The nanobody covers a patch of a FeoA family protein from Halanaerobium that is made of an exposed strand edge, the face of the adjoining sheet, and a leucine-rich stretch of loop and helix. All that follows about binding, structures and outcomes alike, is computed rather than measured.

Target: MQLQKKLSLKNIPENSEAEILYVPEHSLLAPLGLRKGKKIKILSSQAWNGPLVVEIEGRQIALAKDIAKDILVRHEVLTHAAI

Starting nanobody: EVQLVESGGGLVQPGGSLRLSCAASGRTSSIYAMAWFRQAPGQEREFVAGILLSIGFPLYADSVRGRFTNSRDNSKNTLYLQMNSLRAEDTAVYYCAAKRPTPGGAVDLTGSYDYWGQGTLVTVSS

Predicted starting complex, target first:
């Protein structure tokens, strides 16, 4: 059994995948593939306040972290199932 | 305005190497990313390699990953593409491109670019 967590995109580890749950309606992000239900992979994440690099549907997108913080995603976290 | 000038193209045998250069001039402080694209006869222009300048993060198309290396010389405002293990299908005109930031804090690094060079021809043939 896997536990799925709702997280800010800014906090997803590098080389991880997630599913987009929410993107702010007033953003110009949808044409880039940043839409609910899409899978997103984190290619690079900087410890300082530099941009994330992500991959969505074959596009590689640089995202400012203050934009990424408002995008919610589902990220699977494995848990041990009790019998 | 940004001006980009490519050089280093030429004729090379399969398995050979070439190094392309792209010299940028003008208002280069407004450039967010640089990239190489290529276009073979009868084909659409395709992304080859790029670099996000703020963090130095290189990007590569799958067809060239492991064979091509993007690098930059900050002192000369120059982007390089080291092409190794060249194949006939790498034959194309190679273009340097540069991109300004887009509004909204998101930039498609593999999409359209704002400034383009004239191109340099790479021919890989026996």
């Amino acid at each position: 059994m896997q536990l799925q967590k709702k997280l800010s995109l800014k906090n997803i580890p590098e080389n991880s995948e997630a599913e987009i749950l929410y993107v702010p309606e007033h953003s110009l992000l949808a044409p880039l593939g940043l839409r609910k239900g899409k899978k997103i992979k984190i290619l690079s994440s900087q410890a300082w306040n530099g941009p994330l690099v992500v991959e969505i549907e074959g596009r590689q997108i640089a995202l400012a972290k203050d934009i990424a913080k408002d995008i919610l995603v589902r990220h699977e976290v494995l848990t041990h199932a009790a019998i | 305005e940004v001006q980009l000038v490519e050089s280093g193209g030429g004729l090379v045998q399969p398995g050979g190497s070439l190094r392309l250069s792209c010299a940028a001039s003008g208002r280069t402080s407004s450039i967010y990313a640089m990239a190489w694209f290529r276009q073979a006869p009868g084909q659409e222009r395709e992304f080859v390699a790029g670099i996000l300048l703020s963090i130095g993060f290189p990007l590569y198309a799958d067809s060239v990953r492991g064979r091509f290396t993007n690098s930059r010389d900050n002192s000369k405002n120059t982007l390089y593409l080291q092409m190794n293990s060249l194949r006939a299908e790498d034959t194309a005109v190679y273009y340097c491109a540069a991109k300004r930031p887009t509004p909204g804090g998101a930039v498609d690094l593999t999409g359209s670019y704002d400034y383009w060079g004239q191109g340099t021809l790479v021919t890989v043939s026996s």

Residues are numbered sequentially along each chain, not by an antibody scheme. At the start, the binder's CDR3 runs along the target's strand edge, with Gly105, Val107 and Leu109 making backbone hydrogen bonds to target Ala64, Ala62 and Gln60, respectively. CDR2 lies against the neighbouring surface. Each mutant is made from the running best and compared with it, and changes always refer to binder residues.

What does Tyr32Gly/Ser54Gln do to the starting design?

Prediction: Binding is weaker. Tyr32 in CDR1 rests on target Ala62, while Ser54 in CDR2 only grazes target Trp48 and Pro51. The mutant has no reliable pose. Glycine removes the ring and glutamine needs more room than serine, so either could be responsible.

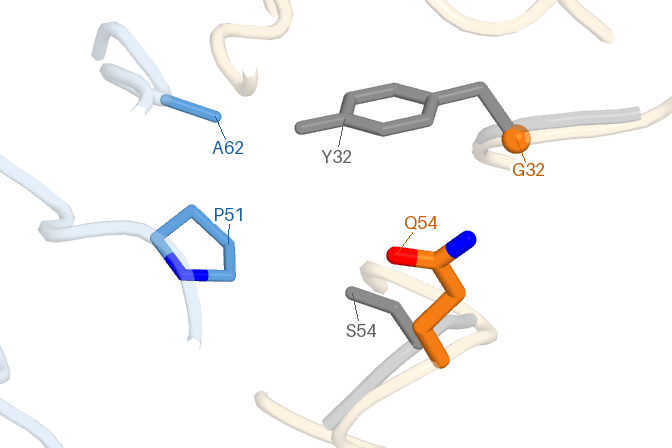
Tyr32Gly/Ser54Gln is laid onto the earlier pose near target Pro51 and Ala62, with old side chains gray, new ones orange and target residues blue. Each close-up shows one of several predicted models, with close polar atoms joined by dashes; the text counts only contacts that most of the models share.

How does Ala106Val/Leu109Lys fare in CDR3?

Prediction: It binds far more weakly. Ala106 lightly touches a hydrophobic patch that includes target Leu29, Leu32 and Leu63. Leu109 bonds to the backbone of target Gln60 and packs against Ala62. No dependable complex emerges. Putting lysine's charge in a packed position may be costly, though this pair cannot separate the two changes.

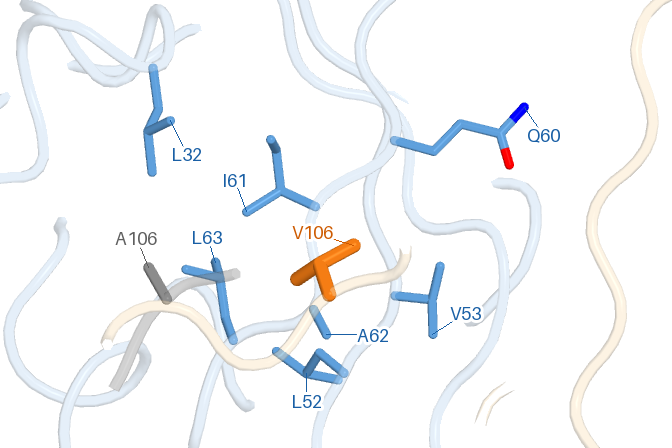
Ala106Val is laid onto the earlier pose near target Leu32, Ile61, Ala62 and Leu63.

What about Asp108Phe/Leu109Lys?

Prediction: Again, binding is much weaker. Binder Asp108 forms a salt bridge with target Arg59 and packs against Ile61. Phenylalanine cannot pair with that charge, and lysine adds a positive one nearby. The model cannot place this mutant with confidence, and either change could account for that.

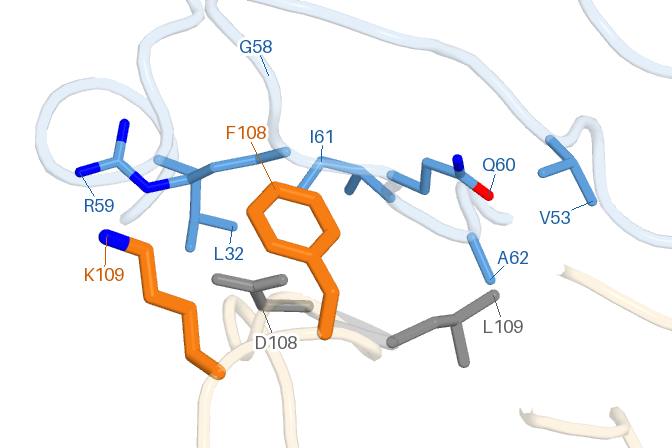
Asp108Phe/Leu109Lys is laid onto the earlier pose beside target Arg59, Gln60, Ile61 and Ala62.

What follows from Leu52Met/Thr110Val?

Prediction: Binding weakens sharply. The binder's Leu52, in CDR2, packs on target Ala62, and its Thr110, in CDR3, touches target Gln60 and hydrogen bonds to its backbone. Valine has threonine's shape without the hydroxyl, and methionine is more flexible than leucine. With the pose now uncertain, both remain possible causes.

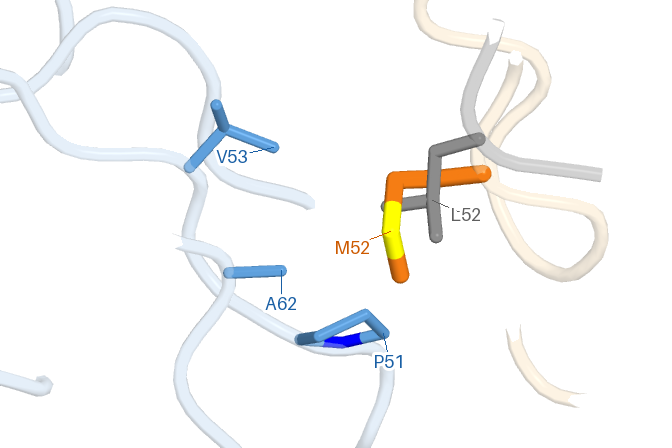
Leu52Met is shown with target Pro51, Val53 and Ala62.

How does Asp108Ser/Thr110His compare?

Prediction: The mutant is a far weaker binder. Serine lacks the charge that pairs with target Arg59, and histidine puts a ring where threonine bonds to target Gln60. No trustworthy pose is found, perhaps because two neighbouring polar contacts are disturbed at once.

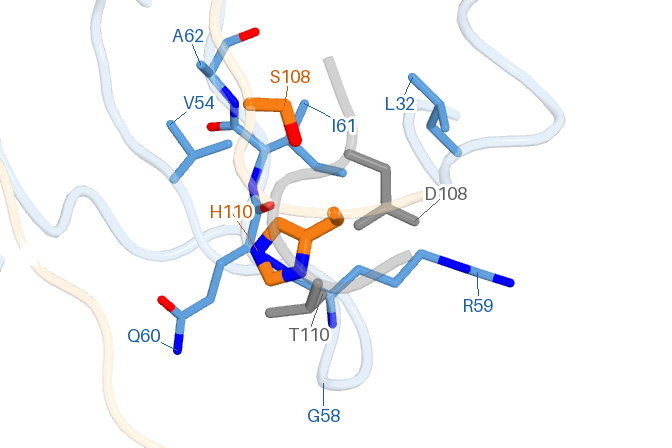
Asp108Ser/Thr110His is laid onto the earlier pose near target Arg59, Gln60 and Ile61.

What happens with Leu109Ile alone?

Prediction: Binding is weaker, and the pose becomes unreliable. Isoleucine is as large and as hydrophobic as leucine, but it branches closer to the backbone. Since this residue both bonds to target Gln60 and packs on Ala62, the result suggests that its exact shape matters.

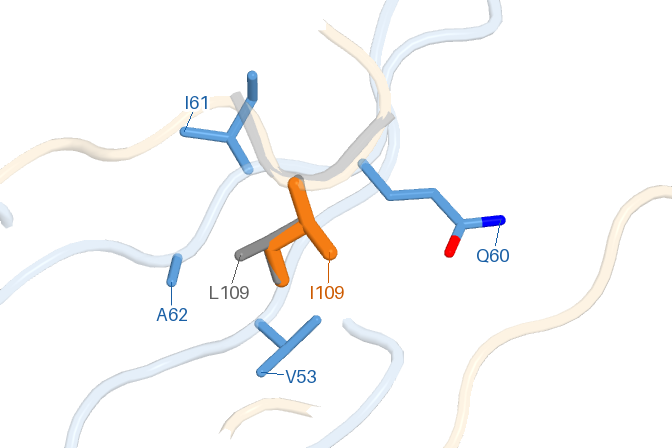
Leu109Ile is shown with target Val53, Gln60, Ile61 and Ala62.

And with Ala106Arg?

Prediction: Binding becomes much weaker. Alanine only brushes target Leu29, Leu32, Ile61, Ala62 and Leu63, all of them nonpolar. The arginine mutant settles into no convincing pose, probably because that patch suits neither so long a side chain nor its charge.

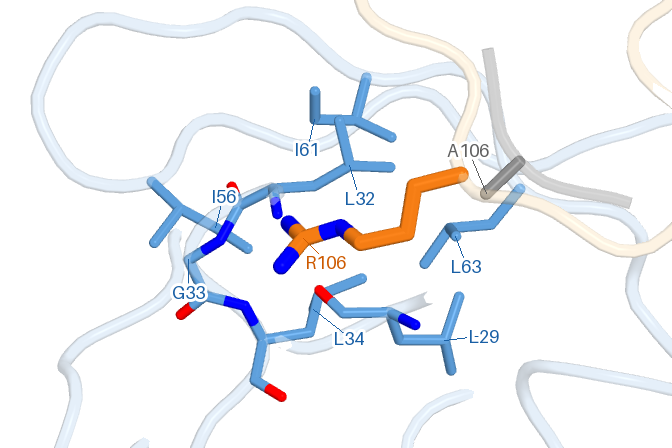
Ala106Arg is laid onto the earlier pose among target Leu29, Leu32, Leu34, Ile61 and Leu63.

What is the effect of Phe57Asn/Asp108Ser?

Prediction: This pair weakens binding greatly. Phe57 in CDR2 lays its ring across target Leu43, Ser44 and Val53, a surface that the small, polar asparagine would cover poorly. Serine also gives up the salt bridge to target Arg59. The complex is no longer well defined, and the loss cannot be assigned to one change.

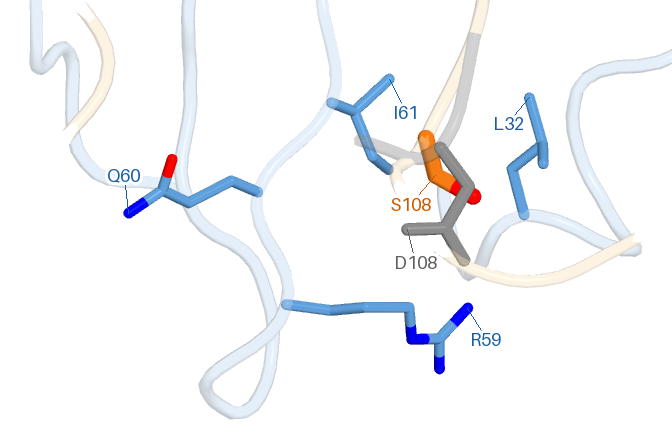
Asp108Ser is shown with target Leu32, Arg59, Gln60 and Ile61.

What does Ala106Val do by itself?

Prediction: Binding is stronger. Where alanine makes only glancing contact, valine packs against target Leu28, Leu29, Leu63 and Ile67, apparently filling spare hydrophobic space. Binder Gly104 also gains a backbone hydrogen bond to target His26, although binder Leu52 and Asp108 lose their packing on target Ala62 and Ile61, respectively.

This mutant becomes the running best. It also points to Leu109Lys as the likely liability in the earlier Ala106Val/Leu109Lys pair.

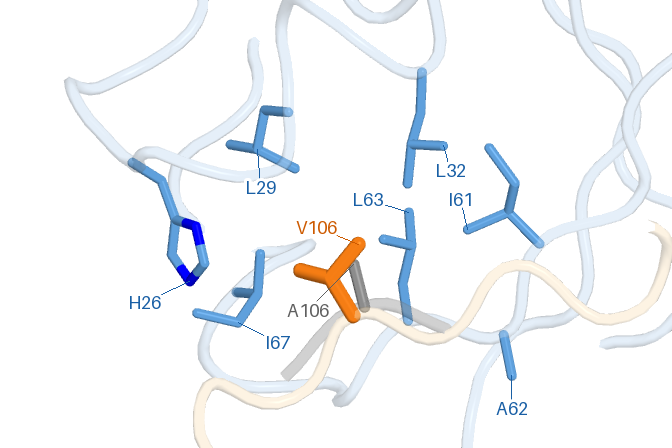
Ala106Val is shown with target His26, Leu29, Leu32, Leu63 and Ile67.

How does Tyr32Arg fare on this background?

Prediction: The result is weaker binding. Tyrosine here just reaches target Pro51 and Ala62, and arginine makes no lasting contact. Binder Leu52 regains target Ala62, but Val106 loses target Leu28, Leu29 and Ile67. The tyrosine may therefore help to seat CDR3, despite touching little itself.

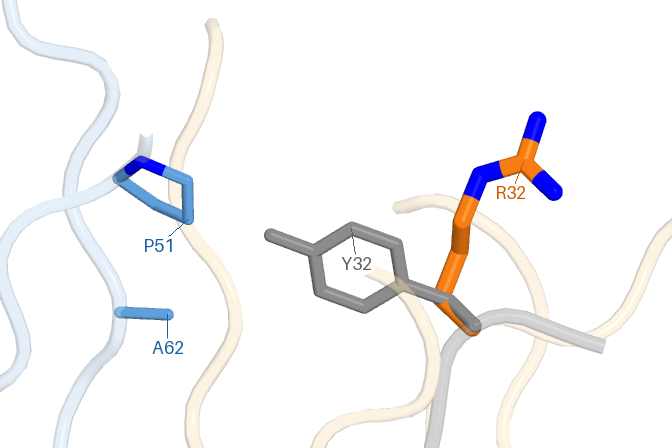
Tyr32Arg is shown near target Pro51 and Ala62.

What about Leu59Lys in CDR2?

Prediction: Binding is far weaker. Leucine packs against target Gln60, whereas the lysine mutant cannot be positioned reliably. Although glutamine has a polar tip, this contact seems to favor a compact nonpolar partner over a long, charged one.

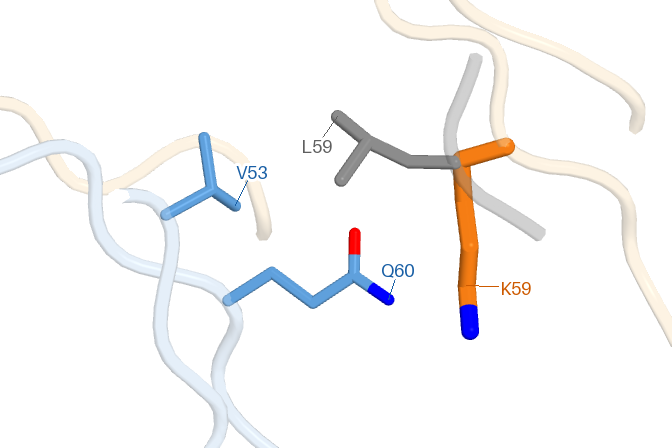
Leu59Lys is shown with target Val53 and Gln60.

What comes of Gly104Asp in CDR3?

Prediction: Binding is about the same. Glycine's backbone hydrogen bond to target His26 gives way to aspartate packing on His26 and Leu28. The exchange appears even, suggesting that there is room for a side chain here. The running best keeps its glycine.

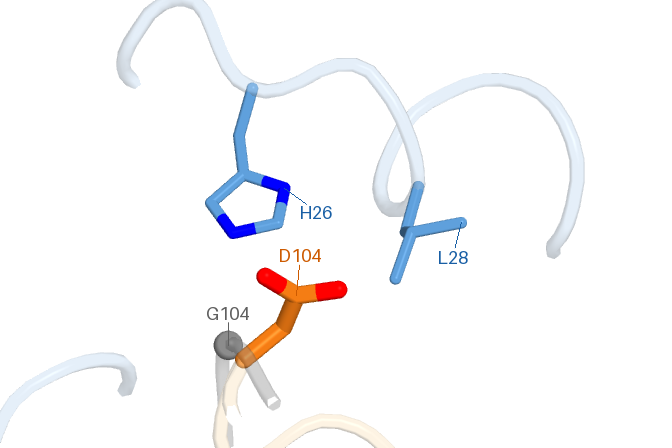
Gly104Asp is shown with target His26 and Leu28.

How does Asp108Glu/Leu109Met compare?

Prediction: It binds much more weakly. In the running best, Asp108 pairs with target Arg59 and touches Leu32, while Leu109 bonds to target Gln60 and packs on it and Ala62. The replacements preserve charge and hydrophobicity, yet leave the pose in doubt. Their extra reach may fit poorly along the strand, though neither is tested alone.

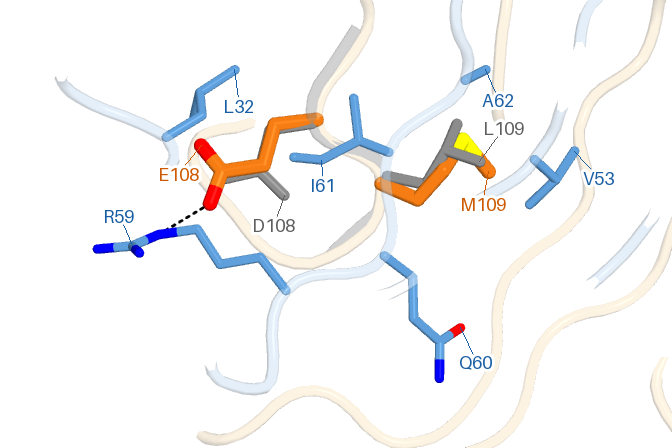
Asp108Glu/Leu109Met is shown with target Leu32, Arg59, Gln60 and Ala62.

What does Arg100Leu/Gly104Leu do in CDR3?

Prediction: Binding strengthens. Binder position 100 has no steady contact with the target before or after. Leu104 replaces glycine's hydrogen bond with packing on target His26, Leu28, Leu29 and Ile67. Binder Asp108 regains target Ile61, while Val106 loses target Leu28 and Thr110 loses its contacts with target Gln60.

Fuller cover of the hydrophobic patch is a plausible cause, but an indirect contribution from Leu100 cannot be excluded. Both changes enter the running best.

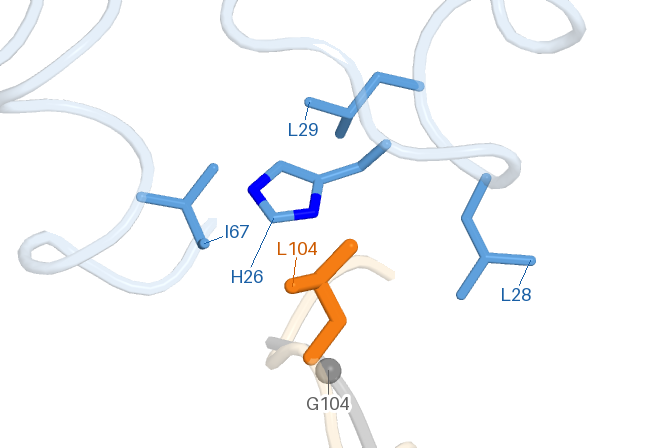
Gly104Leu is shown with target His26, Leu28, Leu29 and Ile67.

What happens with Leu59Tyr/Gly105Ser?

Prediction: Binding is far weaker. Tyr59 still packs on target Gln60, and Ser105 keeps the backbone bond to target Ala64 while adding contact with Ile67. Binder Tyr60 and Leu109 even gain contacts with target Gln60. However, binder Tyr32 leaves target Ala62, and Leu104 leaves target His26 and Leu29. A side chain at 105 may displace its neighbour, but the tyrosine could also contribute.

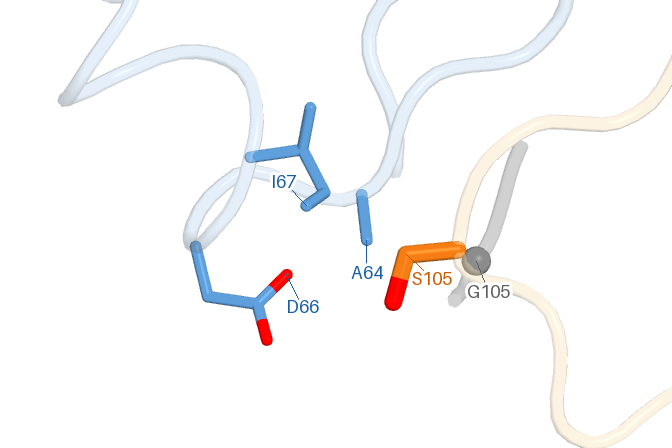
Gly105Ser is shown with target Ala64, Asp66 and Ile67.

And with Tyr32Phe/Gly105Asn?

Prediction: Here too, binding weakens greatly. Phe32 packs on target Ala62 as tyrosine does, and Asn105 retains the bond to target Ala64 and packs against it. Binder Leu104, though, loses target Leu29 and Ile67. Both mutants that replace Gly105 loosen Leu104, which suggests that the loop needs glycine's small size or backbone freedom, although neither isolates the change.

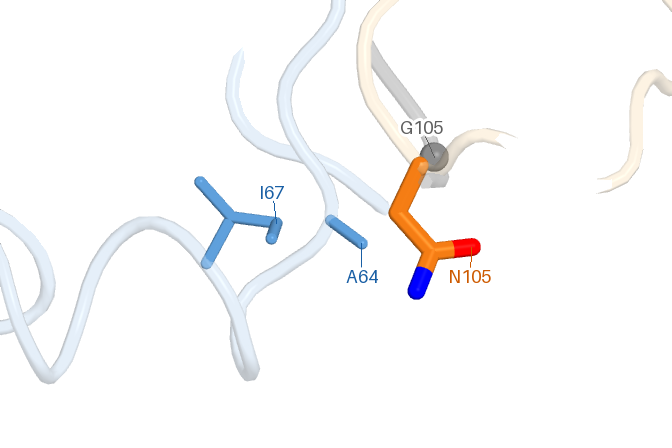
Gly105Asn is shown with target Ala64 and Ile67.

How does Phe57Tyr/Pro58Arg fare in CDR2?

Prediction: The mutant binds more strongly. Tyr57 keeps the ring's packing on target Leu43, Ser44 and Val53 and adds a hydrogen bond to Gln60. Neither proline nor arginine at binder position 58 holds a contact with the target. The new bond is an attractive explanation, though replacing proline could also alter the loop. Both changes are carried forward.

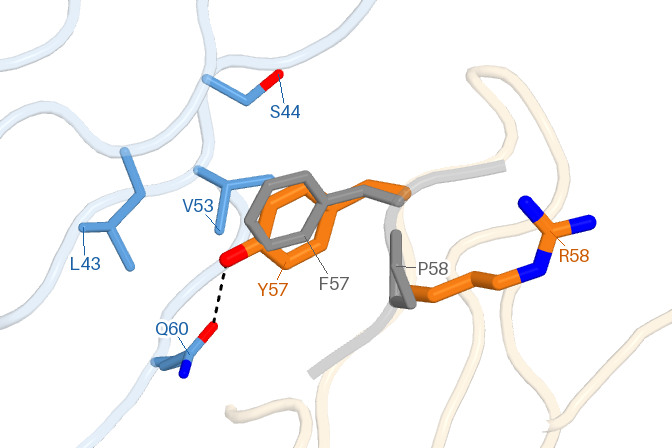
Phe57Tyr/Pro58Arg is shown with target Leu43, Ser44, Val53 and Gln60.

What is the effect of Ile55Leu/Leu59His in CDR2?

Prediction: Much weaker binding results. Ile55 packs on target Gln46, whereas leucine lies against target Gly50 and Pro51. His59 scarcely reaches target Gln60, and binder Tyr57 loses target Leu43. Binder Thr110 regains contact with target Gln60, but this does not seem to offset a shift in CDR2 that either change could cause.

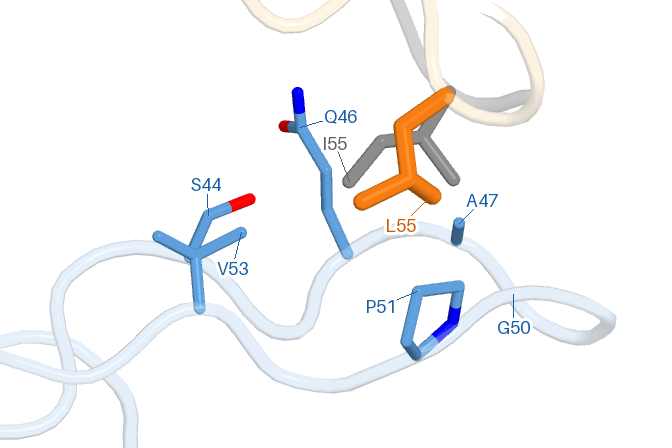
Ile55Leu is shown with target Ser44, Gln46, Gly50 and Pro51.

The best design overall carries Phe57Tyr/Pro58Arg/Arg100Leu/Gly104Leu/Ala106Val. Its predicted binding is far stronger than that of the starting nanobody, and its interface is modelled with confidence.

Final nanobody: EVQLVESGGGLVQPGGSLRLSCAASGRTSSIYAMAWFRQAPGQEREFVAGILLSIGYRLYADSVRGRFTNSRDNSKNTLYLQMNSLRAEDTAVYYCAAKLPTPLGVVDLTGSYDYWGQGTLVTVSS

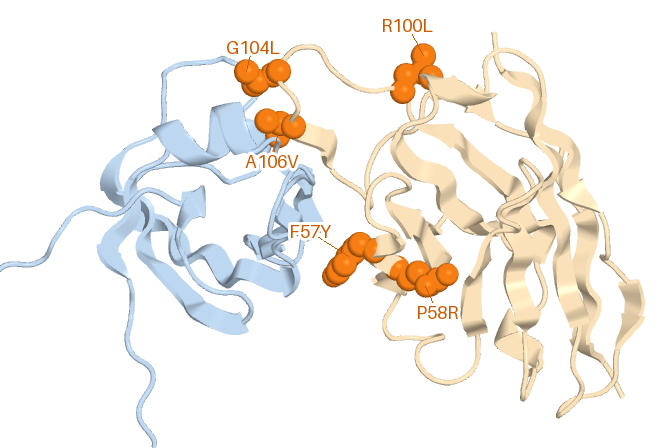
The final complex shows the target in pale blue and the binder in pale orange, with side chains that differ from the start as orange spheres.

For this target, the predictions favor a CDR3 that pairs with the exposed strand through the backbones of binder Gly105, Val107 and Leu109. They favor nonpolar side chains, Leu104 and Val106, over the patch formed by target Leu28, Leu29, Leu63 and Ile67, with glycine kept between them. Binder position 109 does best as leucine. Position 108 does best as aspartate, although it is only ever varied alongside another change, and in the final model it packs against target Arg59 without the original salt bridge.

Outside CDR3, the models prefer an aromatic ring at binder position 57 over target Leu43 and Val53, with tyrosine able to bond to Gln60. They also favor keeping binder Tyr32, Ile55 and Leu59 against target Ala62, Gln46 and Gln60, respectively. The changes they argue against most clearly are positive charges at binder positions 32, 59, 106 and 109 and reshaping Leu109. With less certainty, they also discourage any side chain at position 105.